Researcher: The target is UPF0102 protein MRAB57_5429, from Mycobacteriaceae.

Target sequence: MTTLKAMSRIQLGAMGEALAADHLRAMGLRILHRNWRCRHGELDVIACDDARRTVVFVEVKTRTGDAFGGLAYAVTERKVRRLRRLAGLWLAGQDDGWAAVRLDVIGVRLAQDRVPVITHLQGIG

Starting nanobody: EVQLVESGGGLVQAGGSLRLSCAASGSLSNIFFMGWYRQAPGKQRVVVASITTSGTTFYSNSVKGRFTISRDNAKNTVYLQMNSLKPEDTAVYYCWLKDAGGDEYWGQGTQVTVSS

Predicted starting complex, target first:
Amino acid sequence: MTTLKAMSRIQLGAMGEALAADHLRAMGLRILHRNWRCRHGELDVIACDDARRTVVFVEVKTRTGDAFGGLAYAVTERKVRRLRRLAGLWLAGQDDGWAAVRLDVIGVRLAQDRVPVITHLQGIG
Amino acid sequence: EVQLVESGGGLVQAGGSLRLSCAASGSLSNIFFMGWYRQAPGKQRVVVASITTSGTTFYSNSVKGRFTISRDNAKNTVYLQMNSLKPEDTAVYYCWLKDAGGDEYWGQGTQVTVSS
């Protein structure tokens, strides 16, 4: 695997999404889709909590710096509105019904020679 | 409670190889990371390699290309294959795991000594 210093933003993003998916699985969620795209945008991770019949749409933000405010910045009104719209489009294509919908953000902080740090904000919308 | 038992350390000449093993037992639900840290004399304990349940691996720069981490989920065991060993790899190597709740667990450590 490439070092953090040599990784592109695309490679860092892919690593962050893989970690987020693993975190969601460790919390007991089942991954339904990763990197779902339509003409209006994309959803990073779609998971479900089978016990609560809840589908969870997850935005993943990967960083290598110490910027604390970056994760809070990911939950702007504009971003939440966009995620809701995309979530609706995905749901419209599904045969299954869920009792609830949830929007989450997962921040992944990568640092050279340190284990990645996961911050999970549940229910942002 | 979770317990970690390391094995496979020892003395080896530069250029040689060693394979470390760590078996985890106890309450093992929700494990997210397993891996290895090392602590050289007078230094901080630092990560060497880690691996998630799905097999995603991470390596420190100093060992990349020389060390390979793997895990056997059925045995709850993580391995570190250490090739092309150098004197600077001399350290106590600690098995480590982290669950989804953020709790960390550590082994007692196994000494690796690489002579020139």

Modeller: Every structure and binding outcome here comes from computation, not measurement.

Researcher: What happens with lysine in place of the binder's Ser54 and phenylalanine in place of Trp96?

Modeller: This variant is predicted to bind far worse. Originally, Ser54 in CDR2 hydrogen-bonds to target Asp22, and Trp96 in CDR3 rests against target Val115. The variant has no reliable pose, so neither edit can be singled out.

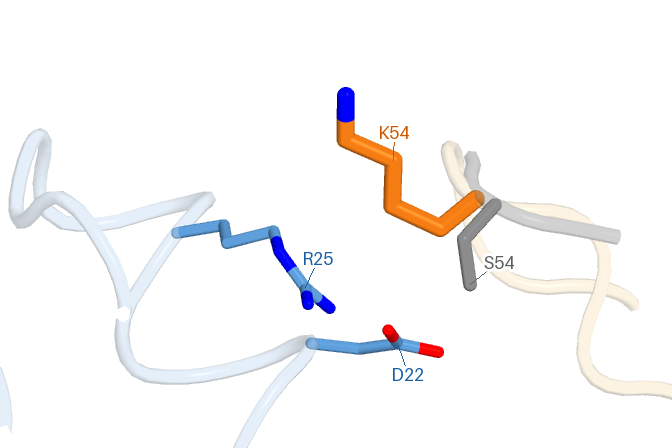
Lysine (orange) in place of Ser54 (gray), with target Asp22 and Arg25 (blue). Dashes in these pictures mark polar contacts in a single prediction; some don't hold up in repeat predictions, and the text doesn't count them.

Researcher: And alanine in place of Thr57, with arginine in place of Lys98?

Modeller: The pair is expected to enhance affinity and becomes the baseline. Alanine gives up only a faint touch on target Met1. Lys98 has no stable partner, whereas arginine hydrogen-bonds to the backbone of target Pro116. Its longer reach plausibly explains the gain, though the edits come together.

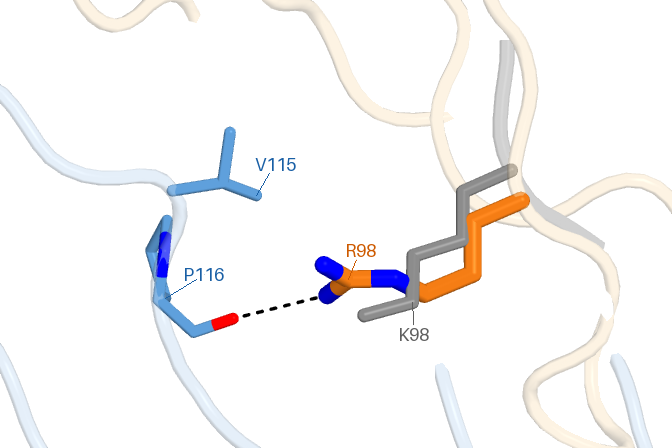
Arginine in place of Lys98, with target Val115 and Pro116.

Researcher: What about leucine in place of Ile31, isoleucine in place of Ser50 and aspartate in place of Ser54?

Modeller: A much weaker binder is expected, with no dependable pose. Ile31 and Ser50 only graze target Ala26 and Val115, respectively. Aspartate may turn Ser54's hydrogen bond with target Asp22 into repulsion between like charges.

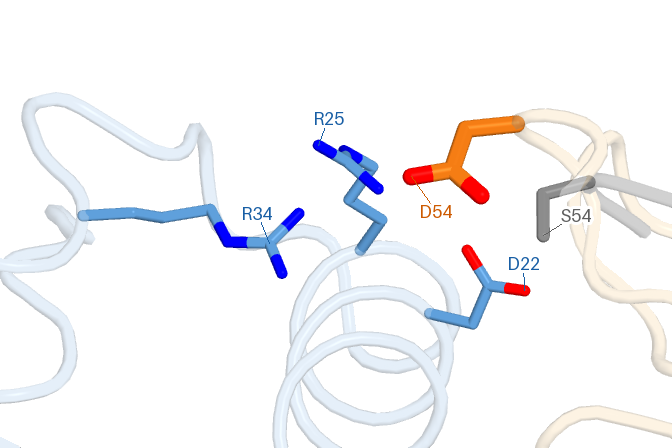
Aspartate in place of Ser54, with target Asp22, Arg25 and Arg34.

Researcher: Histidine in place of Phe32, and arginine in place of Tyr59?

Modeller: Predicted affinity is about the same, so the baseline stays. Histidine keeps Phe32's packing against target Asp22, His23 and Ile118, suggesting that a polar ring also fits. Position 59 trades light touches on target Gln112 and Asp113 for packing against Met1, and binder Phe33 gains target Leu19.

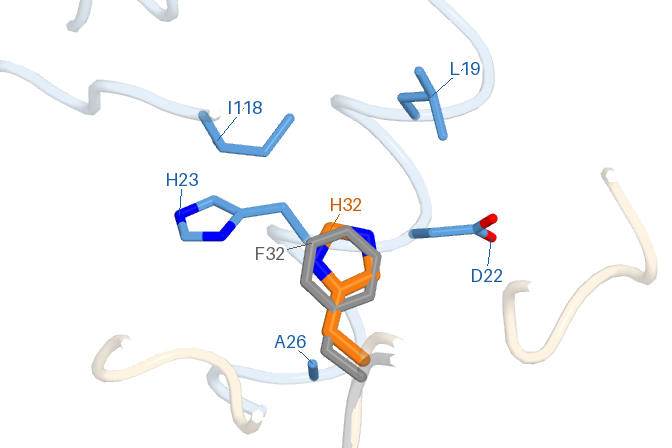
Histidine in place of Phe32, with target Asp22, His23 and Ile118.

Researcher: How about isoleucine in place of Ala57, tryptophan in place of Phe58 and glutamate in place of Arg98?

Modeller: These edits are expected to reduce affinity. Isoleucine just brushes target Met15, while tryptophan keeps Phe58's contacts with target Met15 and Pro116 but loses Leu19. Glutamate cannot donate arginine's hydrogen bond to target Pro116, a loss that may outweigh new packing by binder Phe32, Phe33 and Thr52.

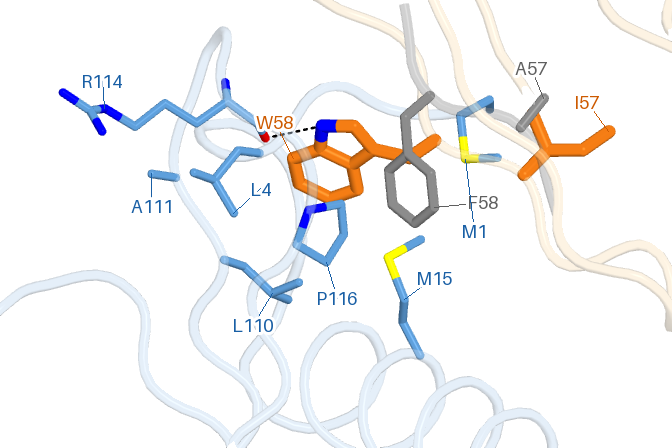
Tryptophan in place of Phe58 and isoleucine in place of Ala57, with target Met15 and Pro116.

Researcher: And tryptophan in place of Phe58 alongside asparagine in place of Ser54 and phenylalanine in place of Tyr59?

Modeller: That is predicted to bind about as well, and is not kept. The pose shifts. Tryptophan lies against target Leu4, Met7, Met15, Leu110 and Pro116, and hydrogen-bonds to the backbone of Ala111 and Arg114. However, asparagine merely rests against target Asp22, Phe59 has no lasting contact, and binder Asn61 and Arg98 lose their bonds to target Asp113 and Pro116. Gains and losses appear to cancel.

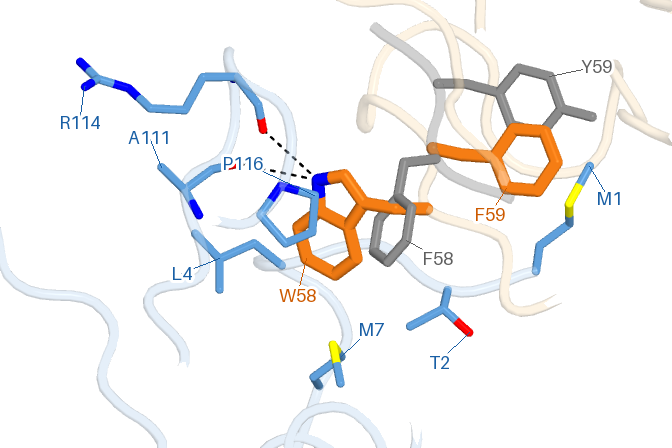
Tryptophan in place of Phe58 and phenylalanine in place of Tyr59, with target Leu4, Met7 and Pro116.

Researcher: What does glutamate in place of Phe32 do?

Modeller: It is predicted to bind better, giving a new baseline. This CDR1 position stops packing against target Asp22 and Ile118, but stays against the helix residue His23 and now hydrogen-bonds to it. Binder Ser50 also settles against target Val115. The edit stands alone, so it earns the credit, probably because a carboxylate readily accepts a hydrogen bond from histidine.

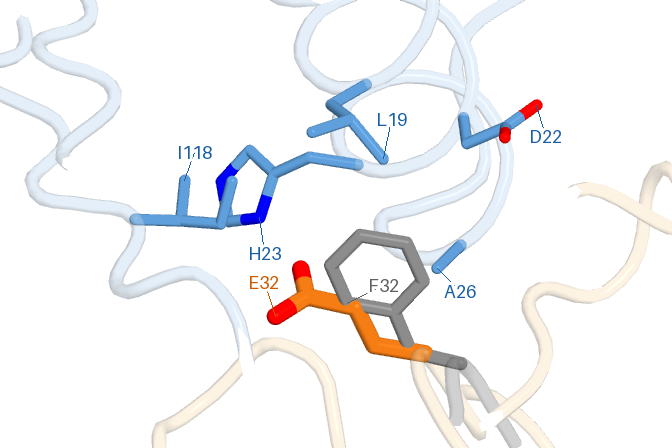
Glutamate in place of Phe32, with target Asp22, His23 and Ile118.

Researcher: Arginine in place of Ser29, with phenylalanine in place of Arg98?

Modeller: Expected affinity drops sharply, and the pose is uncertain. Ser29 hardly reaches target Ala26, so the likelier cause is phenylalanine, whose ring cannot reproduce Arg98's hydrogen bond to the target backbone.

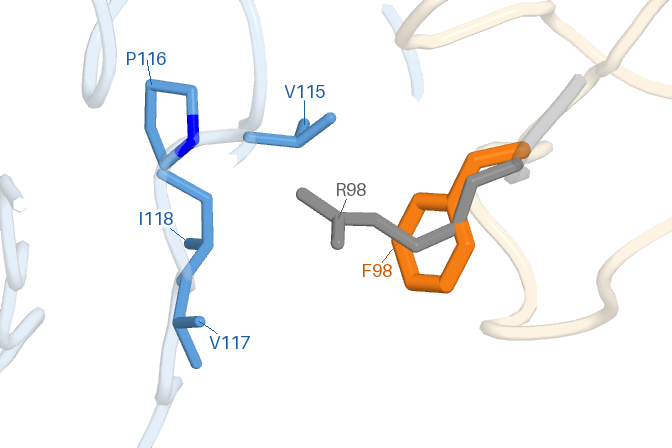
Phenylalanine in place of Arg98, overlaid on the baseline pose, with target Pro116 and Val117.

Researcher: What about tyrosine in place of Ile31, glutamine in place of Glu32 and methionine in place of Trp96?

Modeller: This is expected to be a far weaker binder. Tyrosine adds bulk near target Ala26, glutamine removes the charge beside His23, and methionine replaces the ring against Val115. Without a trustworthy pose, the contacts cannot say which matters.

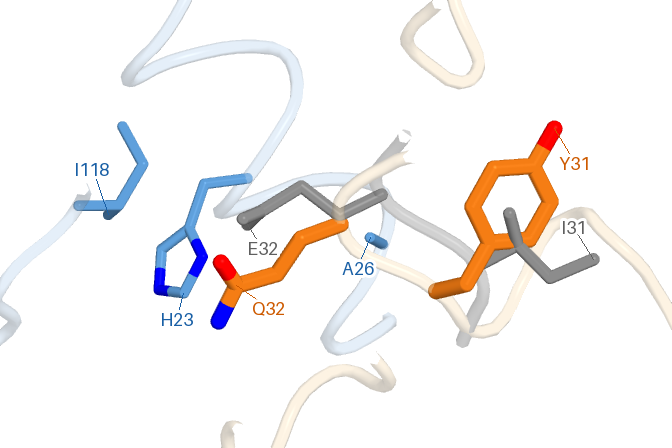
Glutamine in place of Glu32 and tyrosine in place of Ile31, with target His23 and Ala26.

Researcher: Threonine in place of Ser54, aspartate in place of Thr56 and glycine in place of Phe58?

Modeller: Together they are expected to reduce affinity greatly, leaving no clear pose. In the baseline, Thr56 meets target Met15, and Phe58 covers Met15, Leu19 and Pro116. Removing the ring and adding charge probably suits this hydrophobic patch poorly. Threonine keeps a hydroxyl for target Asp22, but its own effect is unknown.

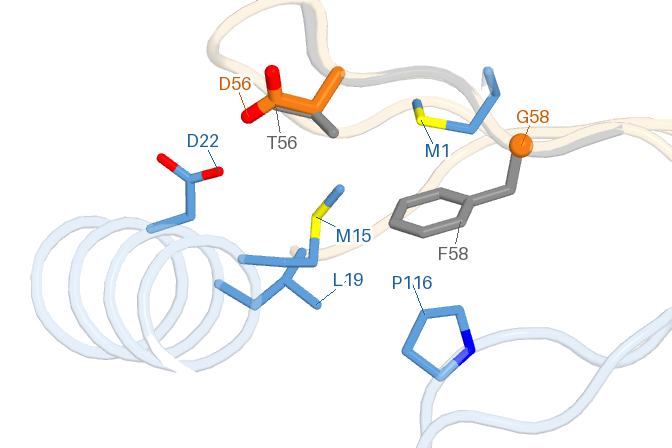
Glycine in place of Phe58 and aspartate in place of Thr56, overlaid on the baseline pose, with target Met15, Leu19 and Pro116.

Researcher: And glycine in place of Phe33, aspartate in place of Ser50 and isoleucine in place of Phe58?

Modeller: The variant is predicted to bind much worse and cannot be placed reliably. Both rings normally touch target Pro116, while Phe33 and Ser50 meet target Val115. The edits may strip away nonpolar packing while burying a charge.

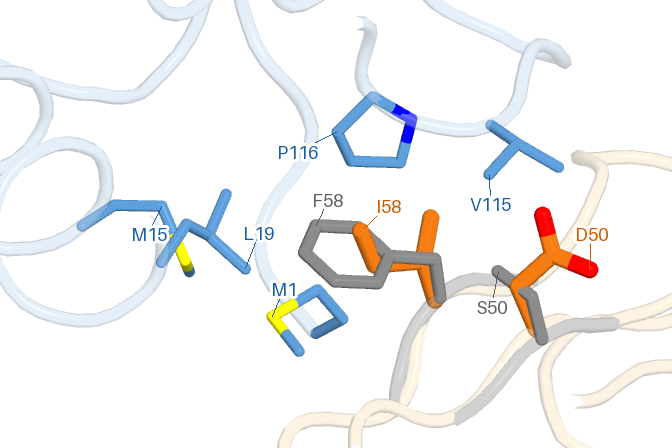
Isoleucine in place of Phe58 and aspartate in place of Ser50, overlaid on the baseline pose, with target Met15, Val115 and Pro116.

Researcher: Valine in place of Asn30, glutamate in place of Ser50 and isoleucine in place of Ser54?

Modeller: Far weaker binding is predicted, again without a settled pose. Asn30 only skims target Ala26. Glutamate may crowd target Val115 with a charged group, and isoleucine lacks the hydroxyl that bonds to target Asp22.

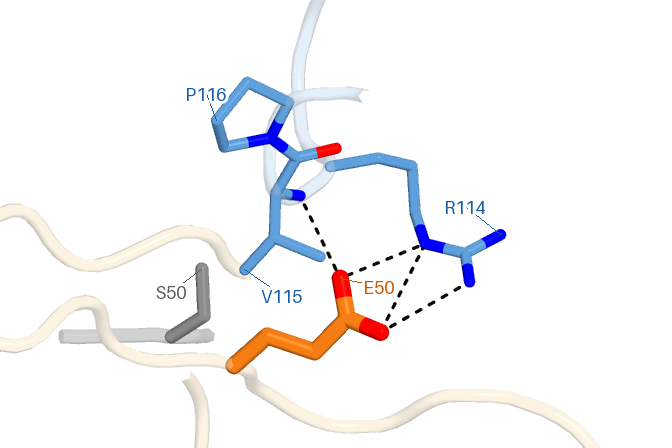
Glutamate in place of Ser50, with target Arg114, Val115 and Pro116.

Researcher: How about valine in place of Ile31, tyrosine in place of Gly101 and asparagine in place of Gly102?

Modeller: This is expected to be a stronger binder and becomes the baseline. Neither CDR3 glycine holds a contact, but tyrosine now leans on target Met27 and asparagine brushes Ile118. Valine, like isoleucine, grazes target Ala26. Binder Asn30 gains a hydrogen bond to Ala26's backbone, and binder Tyr59 gains a backbone hydrogen bond with target Gln112. Aromatic rings pair well with methionine, though no edit is isolated here.

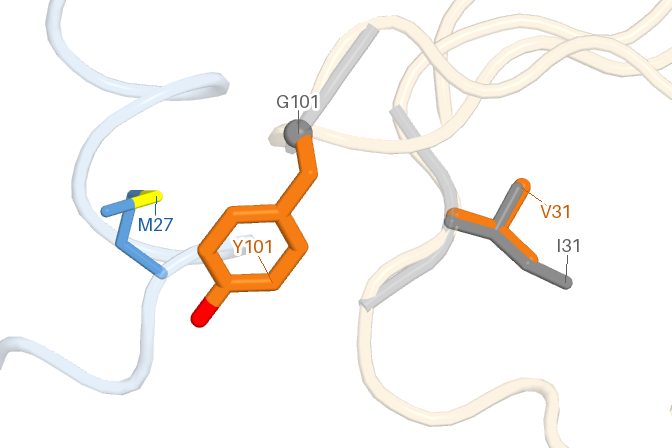
Valine in place of Ile31 and tyrosine in place of Gly101, with target Met27.

Researcher: What does tyrosine in place of Phe33 do?

Modeller: It is expected to reduce affinity sharply. The ring still meets target Val115 and Pro116, but binder Val47 loses target Arg114, Ser50 loses Val115, and Tyr59 loses its bond to Gln112. The added hydroxyl may fit this nonpolar spot badly and disturb the surrounding interface.

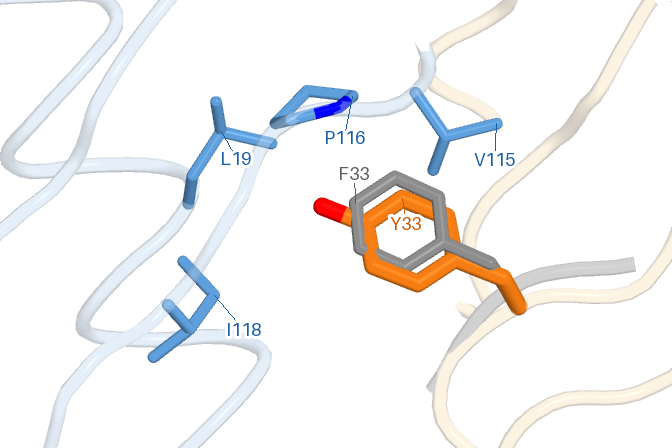
Tyrosine in place of Phe33, with target Leu19, Val115 and Pro116.

Researcher: And tyrosine in place of Arg98, with arginine in place of Tyr101?

Modeller: That swap is predicted to bind far worse, with no credible pose. It presumably sacrifices both Arg98's hydrogen bond to target Pro116 and the ring against target Met27.

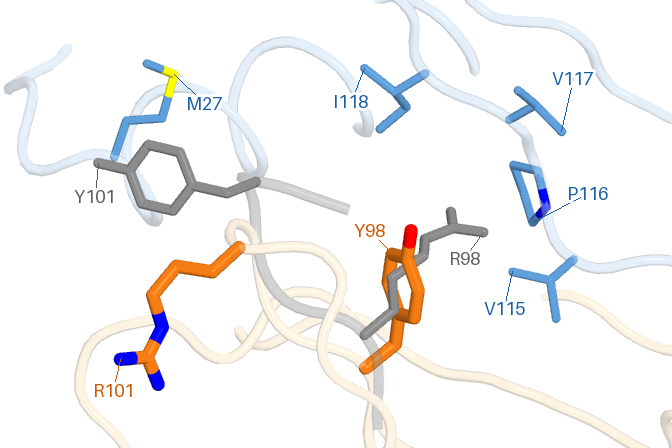
Tyrosine in place of Arg98 and arginine in place of Tyr101, overlaid on the baseline pose, with target Met27 and Pro116.

Researcher: Which design is best overall?

Modeller: The baseline carrying Val31, Glu32, Ala57, Arg98, Tyr101 and Asn102. It is predicted to bind far better than the start, with a confidently modelled interface.

Final sequence: EVQLVESGGGLVQAGGSLRLSCAASGSLSNVEFMGWYRQAPGKQRVVVASITTSGTAFYSNSVKGRFTISRDNAKNTVYLQMNSLKPEDTAVYYCWLRDAYNDEYWGQGTQVTVSS

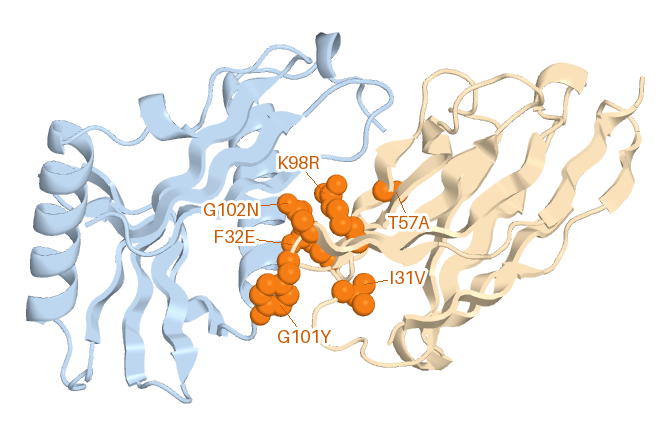
The final complex, with the target pale blue, the binder pale orange and side chains that differ from the start as orange spheres.

Researcher: What does this target want from a binder?

Modeller: The predictions favor nonpolar cover for target Met15, Leu19, Val115 and Pro116, supplied by binder Phe33, Phe58 and Trp96, with framework Tyr37 and Val47. Along the target's helix, they favor small hydroxyl groups at binder positions 52 and 54 for Asp22, glutamate at 32 for His23, and probably an aromatic ring at 101 for Met27. Binder Arg98, Asn61 and Tyr59 hold the target's loop through hydrogen bonds.

The clearest thing to avoid is tyrosine at 33. Less certainly, since those edits come in combinations, the predictions disfavor bulky or acidic residues at 50, charge at 54, loss of the ring at 33 or 58, and replacing Trp96 or Arg98.